# Single substitutions in a minibinder against TsaE

The target was TsaE from Alphaproteobacteria, a protein involved in making the tRNA modification threonylcarbamoyladenosine. The site consisted of an exposed β-strand edge, its flanking loops, and an adjacent helical stretch in which leucines lay among acidic residues.

Target sequence: MVLSSSHRCSDLAATGSLAAAVAEHLKIGDVVLLDGPIGAGKTHFVSALAAALGSSDQVTSPTYTIMHYYEASAGQLLHVDAYRLSGIGEYRDLGMDELAPEAITAVEWGERVAGAHPEHLSLRFAFVAGDDDARSVTIKASGSRWQSVVGTTQEAT

Starting sequence of the 63-residue minibinder: HETNFEKLRRLAKEIAERLASENGIEIDVYETPDIVSFTFKNGLHILVKDPGGKARLKIILLP

All structures and effects on binding came from computation, not from experiment.

In the starting model, the binder's fourth strand and the following loop ran alongside target Y64 to Y69, with binder L57, I59 and L61 forming backbone hydrogen bonds. The binder's first helix lay across target D93 to E102 and also reached target Y69. Each variant carried one substitution and was compared with the working design, meaning the best design up to that point.

1. R56K altered an arginine in the binder's fourth strand that formed a salt bridge with target D57 and rested against target Y70. Predicted binding was essentially unchanged, and the starting sequence remained the working design. Lysine preserved both contacts, suggesting that either long, positive side chain could serve here.

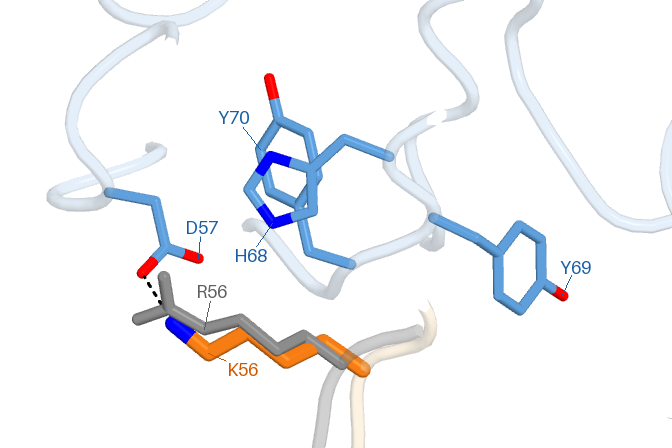
R56K beside target D57, H68, Y69 and Y70, with the old side chain in gray, the new one in orange and target residues in blue. Only one of the repeated predictions is pictured each time, with dashes for its possible hydrogen bonds; some don't hold up in repeat predictions, and the text doesn't count them.

2. E14I replaced a glutamate in the first helix that lay close to the similarly charged target E98. The variant was predicted to bind more tightly and became the working design. I14 made no lasting contact with the target, and binder R18 lost its hydrogen bond to the backbone of target D93. The gain therefore probably came from removing a negative charge next to an acidic surface.

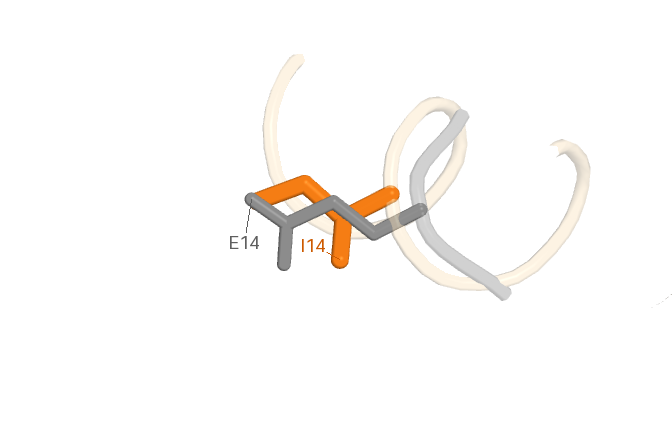
E14I, with no target residue near enough to be drawn.

3. N42R placed arginine at a binder loop position where asparagine had no persistent contact with the target. This variant was expected to be a weaker binder and was set aside. Arginine found no partner on the target either, so the contacts did not explain the decline.

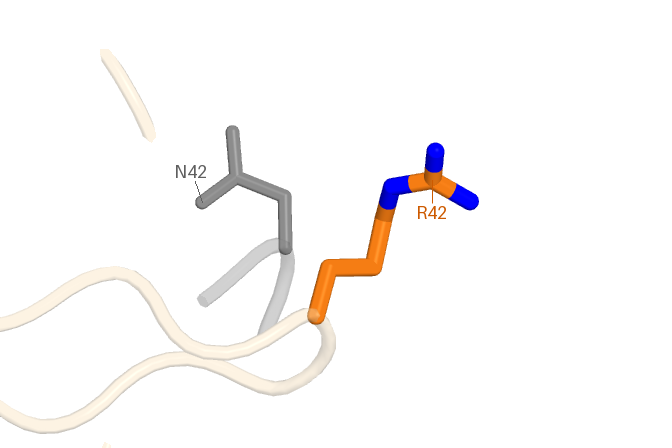
N42R, with no target residue within drawing range.

4. L57H changed a fourth-strand leucine that met target Y69 through both backbone hydrogen bonding and side-chain packing. The variant was predicted to bind far more weakly, and leucine was retained. No reliable bound arrangement was obtained. The polar histidine ring may have fitted poorly where leucine offered a nonpolar surface to the tyrosine, unsettling the strand pairing as well.

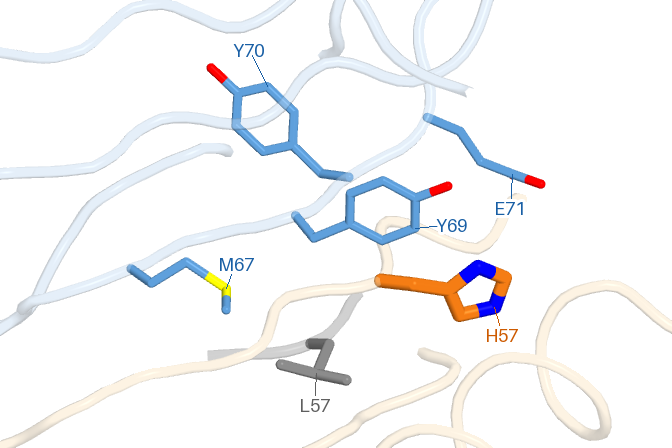
L57H laid onto the earlier design's pose, with target M67, Y69, Y70 and E71.

5. K7I exchanged the first-helix lysine that formed a salt bridge with target E102. The result was expected to be a much weaker binder and was not carried forward. The binder could no longer be placed on the target with confidence. Isoleucine cannot pair with a carboxylate, which made loss of the salt bridge a likely cause.

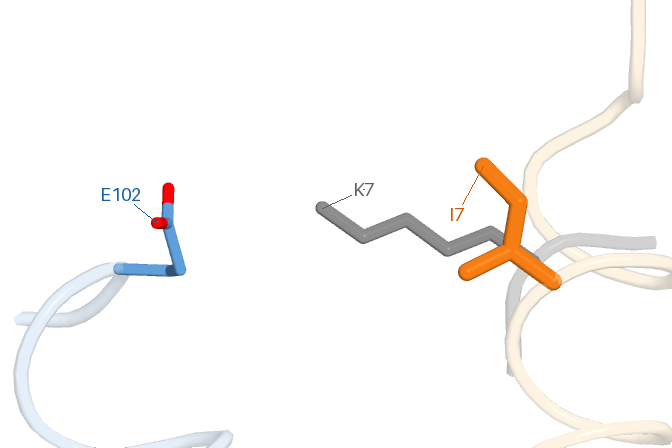
K7I and target E102.

6. R18M substituted methionine for a first-helix arginine that, in the working design, formed a salt bridge with target E98. Predicted binding weakened sharply, so arginine stayed. The geometry of the complex was too uncertain for contacts to be assigned. Methionine kept much of arginine's length but none of its charge or hydrogen-bond donors, suggesting that these mattered against the acidic helix.

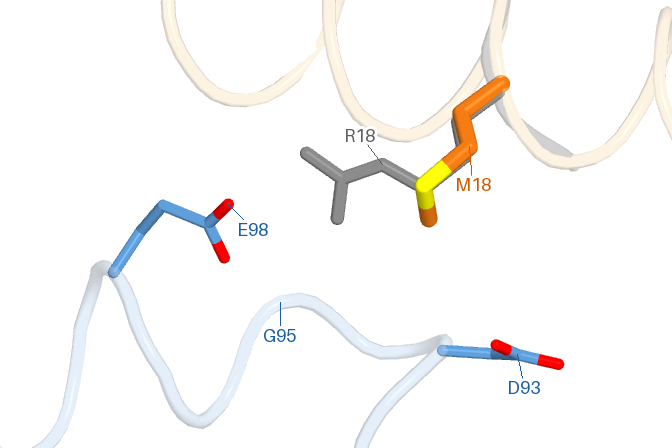
R18M superimposed on the earlier design's pose, near target D93, G95 and E98.

7. L62P changed a leucine in the binder's C-terminal loop that lay against target Y64. The variant was expected to be a stronger binder and was adopted as the working design. The backbone of P62 formed a hydrogen bond with target R84, and binder L61 also came to rest against that arginine, while binder N4 lost a hydrogen bond to target E71. Replacing leucine may have let the tail settle more favorably, although this comparison could not separate the new contacts from proline's rigidity or the removal of bulk.

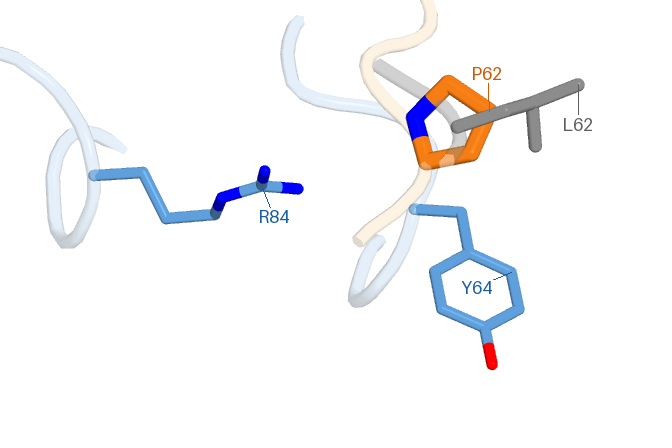
L62P with target Y64 and R84.

8. K58V put valine in place of a fourth-strand lysine that touched target T65 and H68. The variant was predicted to bind about as tightly as the working design, which kept its lysine. Valine touched only H68, and binder N4 regained its hydrogen bond to target E71. Neither lysine's charge nor its reach appeared essential at this position.

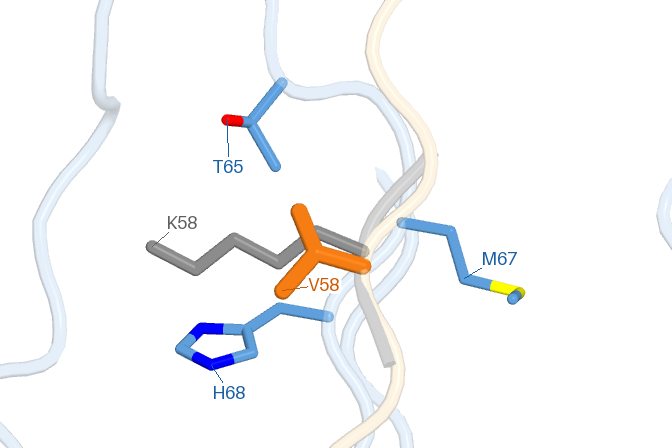
K58V alongside target T65, M67 and H68.

9. I15V shortened a first-helix isoleucine that sat against target L94 and G95. The variant was predicted to bind more weakly and was dropped. Valine still reached L94 but no longer G95. The missing methyl group probably left the space between the binder and target helices less well filled.

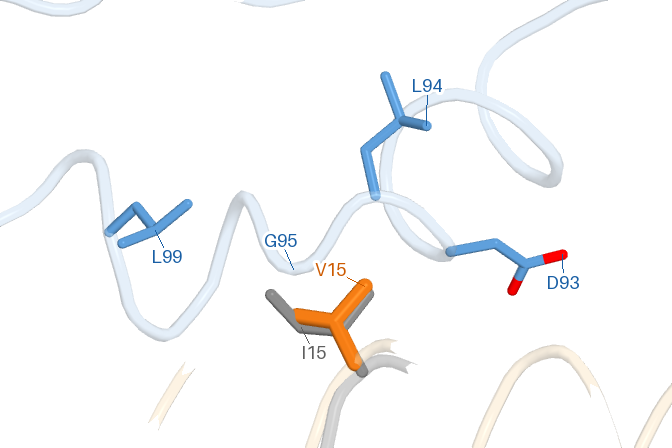
I15V facing target D93, L94, G95 and L99.

10. I15Q replaced the same isoleucine, in contact with target L94 and G95, with glutamine. A far weaker binder was expected, and I15 was kept. The prediction gave no dependable placement on the target. An amide would probably be costly to bury on this nonpolar patch, and together with the valine result this suggested a need for both adequate size and hydrophobicity.

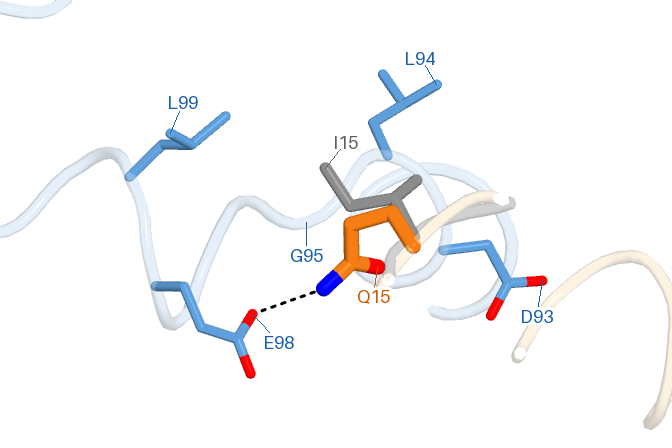
I15Q among target D93, L94, G95, E98 and L99.

11. L8R introduced arginine where a first-helix leucine leaned on target Y69. This variant was predicted to bind much more weakly, leaving the working design unchanged. There was no trustworthy model of the complex to inspect. A flexible, charged side chain was plausibly a poor substitute for compact nonpolar packing on the tyrosine ring.

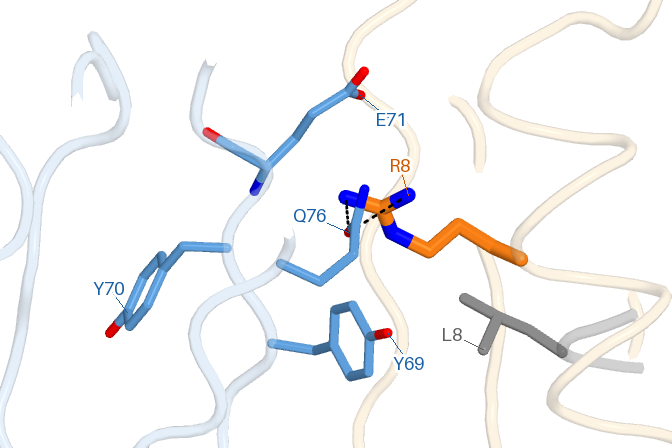
L8R near target Y69, Y70, E71 and Q76.

12. K7N replaced the lysine paired with target E102 by asparagine. The expected result was a much weaker binder, and the substitution was discarded. No well-defined binding mode emerged. Since a polar neutral residue fared as poorly as the nonpolar isoleucine, the position seemed to depend on lysine's charge and reach, with polarity alone insufficient.

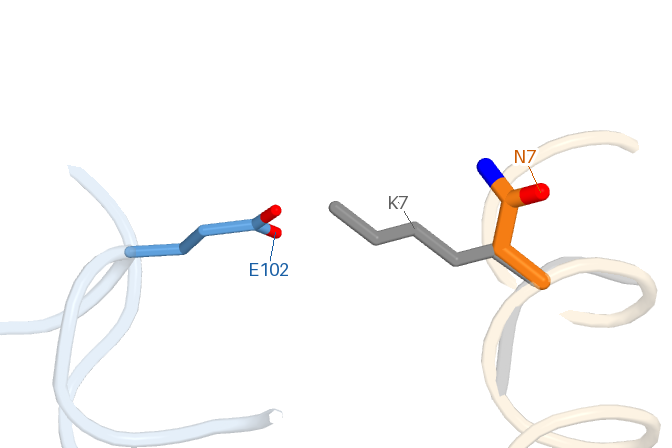
K7N laid onto the earlier design's pose, with target E102.

13. L8Y exchanged the leucine resting on target Y69 for tyrosine. The variant was predicted to bind more weakly, so leucine remained. Y8 touched target Y69, Y70 and Q76 and formed hydrogen bonds with Q76 and the backbone of target E71. Binder N4, I15 and L57 also gained contacts, whereas binder L11 lost its contact with target E98. The added contacts did not account for the outcome, though the larger ring may have shifted the helix into a less favorable position.

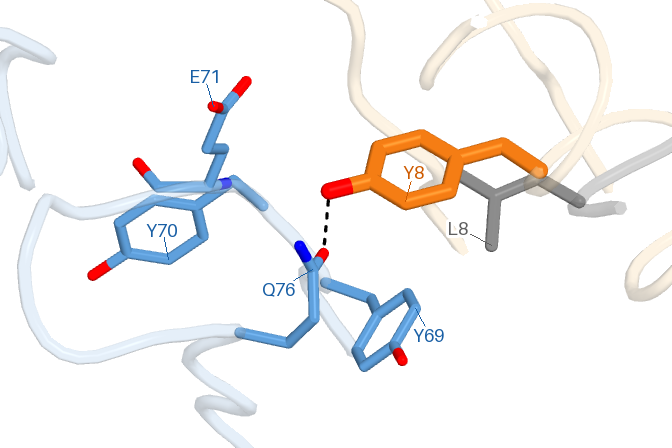
L8Y with target Y69, Y70, E71 and Q76.

14. G43L added a side chain in the binder's third strand, where glycine had made no sustained contact with the target. The variant was predicted to bind far more tightly and became the working design. L43 lay against target D93 and L94. Binder I15 moved from target L94 to E98 and L99, binder L11 lost contact with E98, and binder N4 settled against target E71. Binder E22 also no longer sat near the like charge of target D93. Leucine probably filled an unused space and extended the nonpolar interface, with the repositioned helix perhaps contributing too.

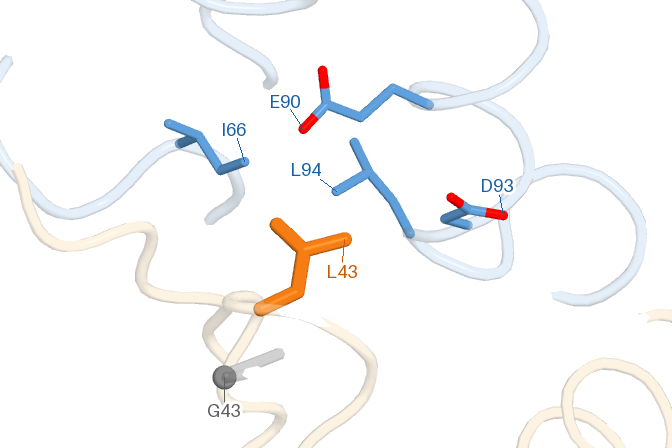
G43L with the old binder laid onto the new pose, showing target I66, E90, D93 and L94.

15. L8R was made again, now in the design carrying L43, where L8 still contacted target Y69. The variant was expected to be a weaker binder and was not retained. Arginine lay against Y69 and formed hydrogen bonds with it and with the backbone of target E102, but packing was lost between binder L11 and target L99 and between binder I59 and target I66. The new polar contacts apparently did not repay those losses. The penalty was smaller than in variant 11, possibly because L43 helped hold the complex together.

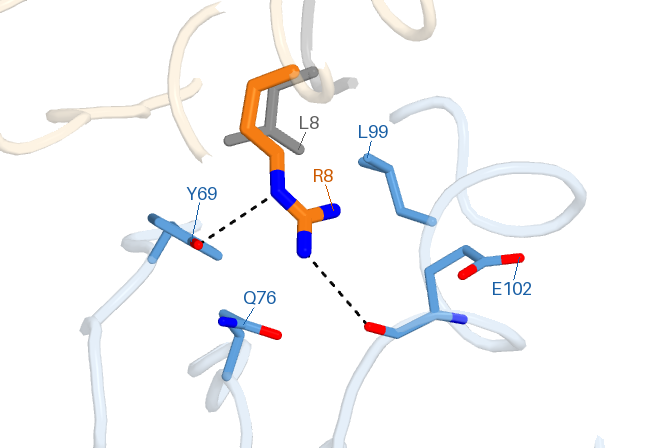
L8R beside target Y69, Q76, L99 and E102.

16. I59V trimmed a fourth-strand isoleucine that formed backbone hydrogen bonds with target I66 and M67 and packed against both, as well as target L94. Predicted binding stayed about level, and the working design kept isoleucine. Valine lost the packing with I66 but preserved everything else. Because it too is nonpolar and well suited to a β-strand, it probably supported the pairing equally well.

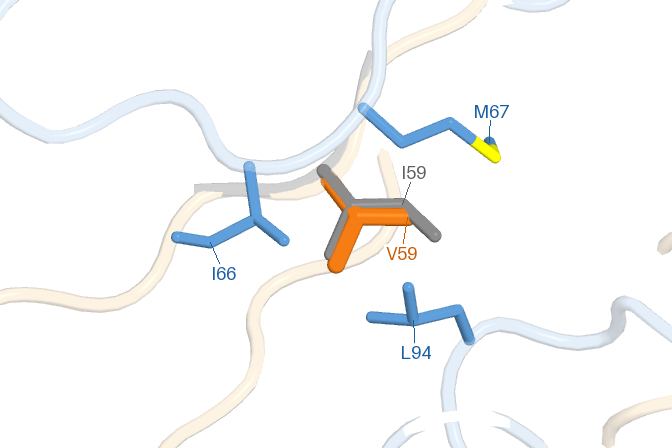
I59V against target I66, M67 and L94.

17. K49R exchanged one basic residue for another at a third-strand position with no stable target contact. The variant was predicted to bind far more weakly and was rejected. R49 did not engage the target either. Elsewhere, binder R18 lost its hydrogen bond to the backbone of target R92 and moved away from that residue's like charge, and binder E22 lost its salt bridge with R92. The lost bonds may have contributed, but how the substitution caused them was unclear.

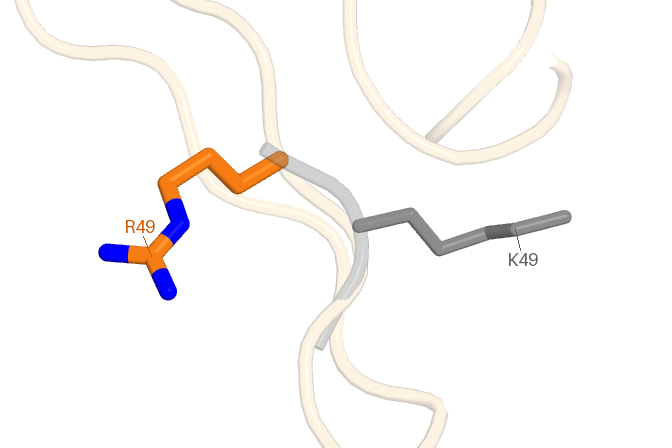
K49R with the old binder laid onto the new pose and no target residue close enough to show.

18. P62A replaced the loop proline whose backbone formed a hydrogen bond with target R84. The variant was expected to bind about equally well, and proline was kept. Alanine had no lasting target contact, and binder L61 also lost its backbone hydrogen bond to R84. Packing of binder L19 on target D93 and of binder I59 on target I66 disappeared too. Neither proline nor the R84 hydrogen bonds seemed necessary in this design, so the gain in variant 7 may have owed more to removing leucine.

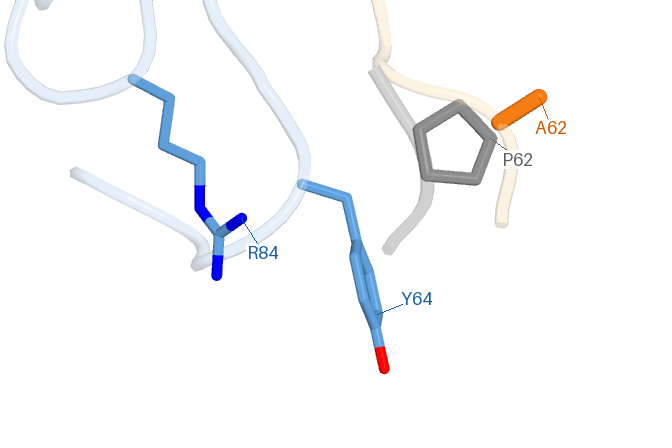
P62A with target Y64 and R84.

The best design overall was variant 14, which carried E14I, G43L and L62P. It was predicted to bind far more tightly than the starting design, and its interface was modelled with confidence.

Final sequence: HETNFEKLRRLAKIIAERLASENGIEIDVYETPDIVSFTFKNLLHILVKDPGGKARLKIILPP

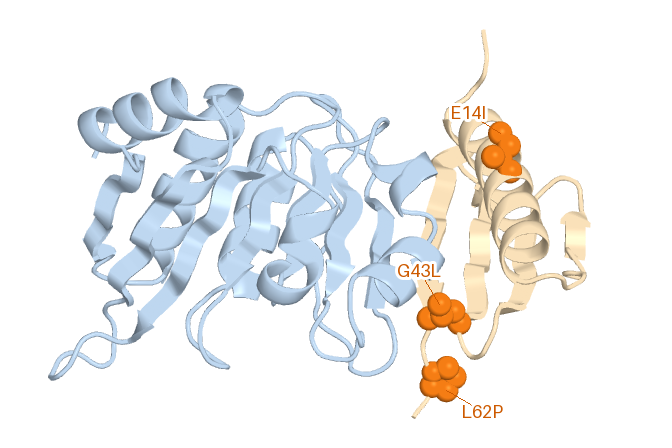
The whole final complex, with the target in pale blue, the binder in pale orange and the side chains that differ from the start as orange spheres.

Taken together, the predictions favored a binder that paired its backbone with target Y64 to Y69 through positions 57, 59 and 61 and covered the neighboring nonpolar surface with well-fitted aliphatic side chains. These were leucine at binder positions 8 and 57 against target Y69, isoleucine at 15 against target G95 and L99, and leucine at 43 against target D93 and L94, the last giving the largest predicted gain. Against the target's acidic residues, the predictions favored long, positive side chains at binder positions 7 and 18, paired with target E102 and E98, and an uncharged residue over glutamate at 14.

The models tolerated lysine at binder position 56, valine at 58 or 59, and alanine at 62. They disfavored neutralizing K7 or R18, placing polar or charged residues at 8, 15 or 57, enlarging L8 and shortening I15. Arginine at 42 or 49 was also disfavored, although neither position held a contact with the target. Close nonpolar fit and complementary charge were better guides to predicted binding than the addition of hydrogen bonds.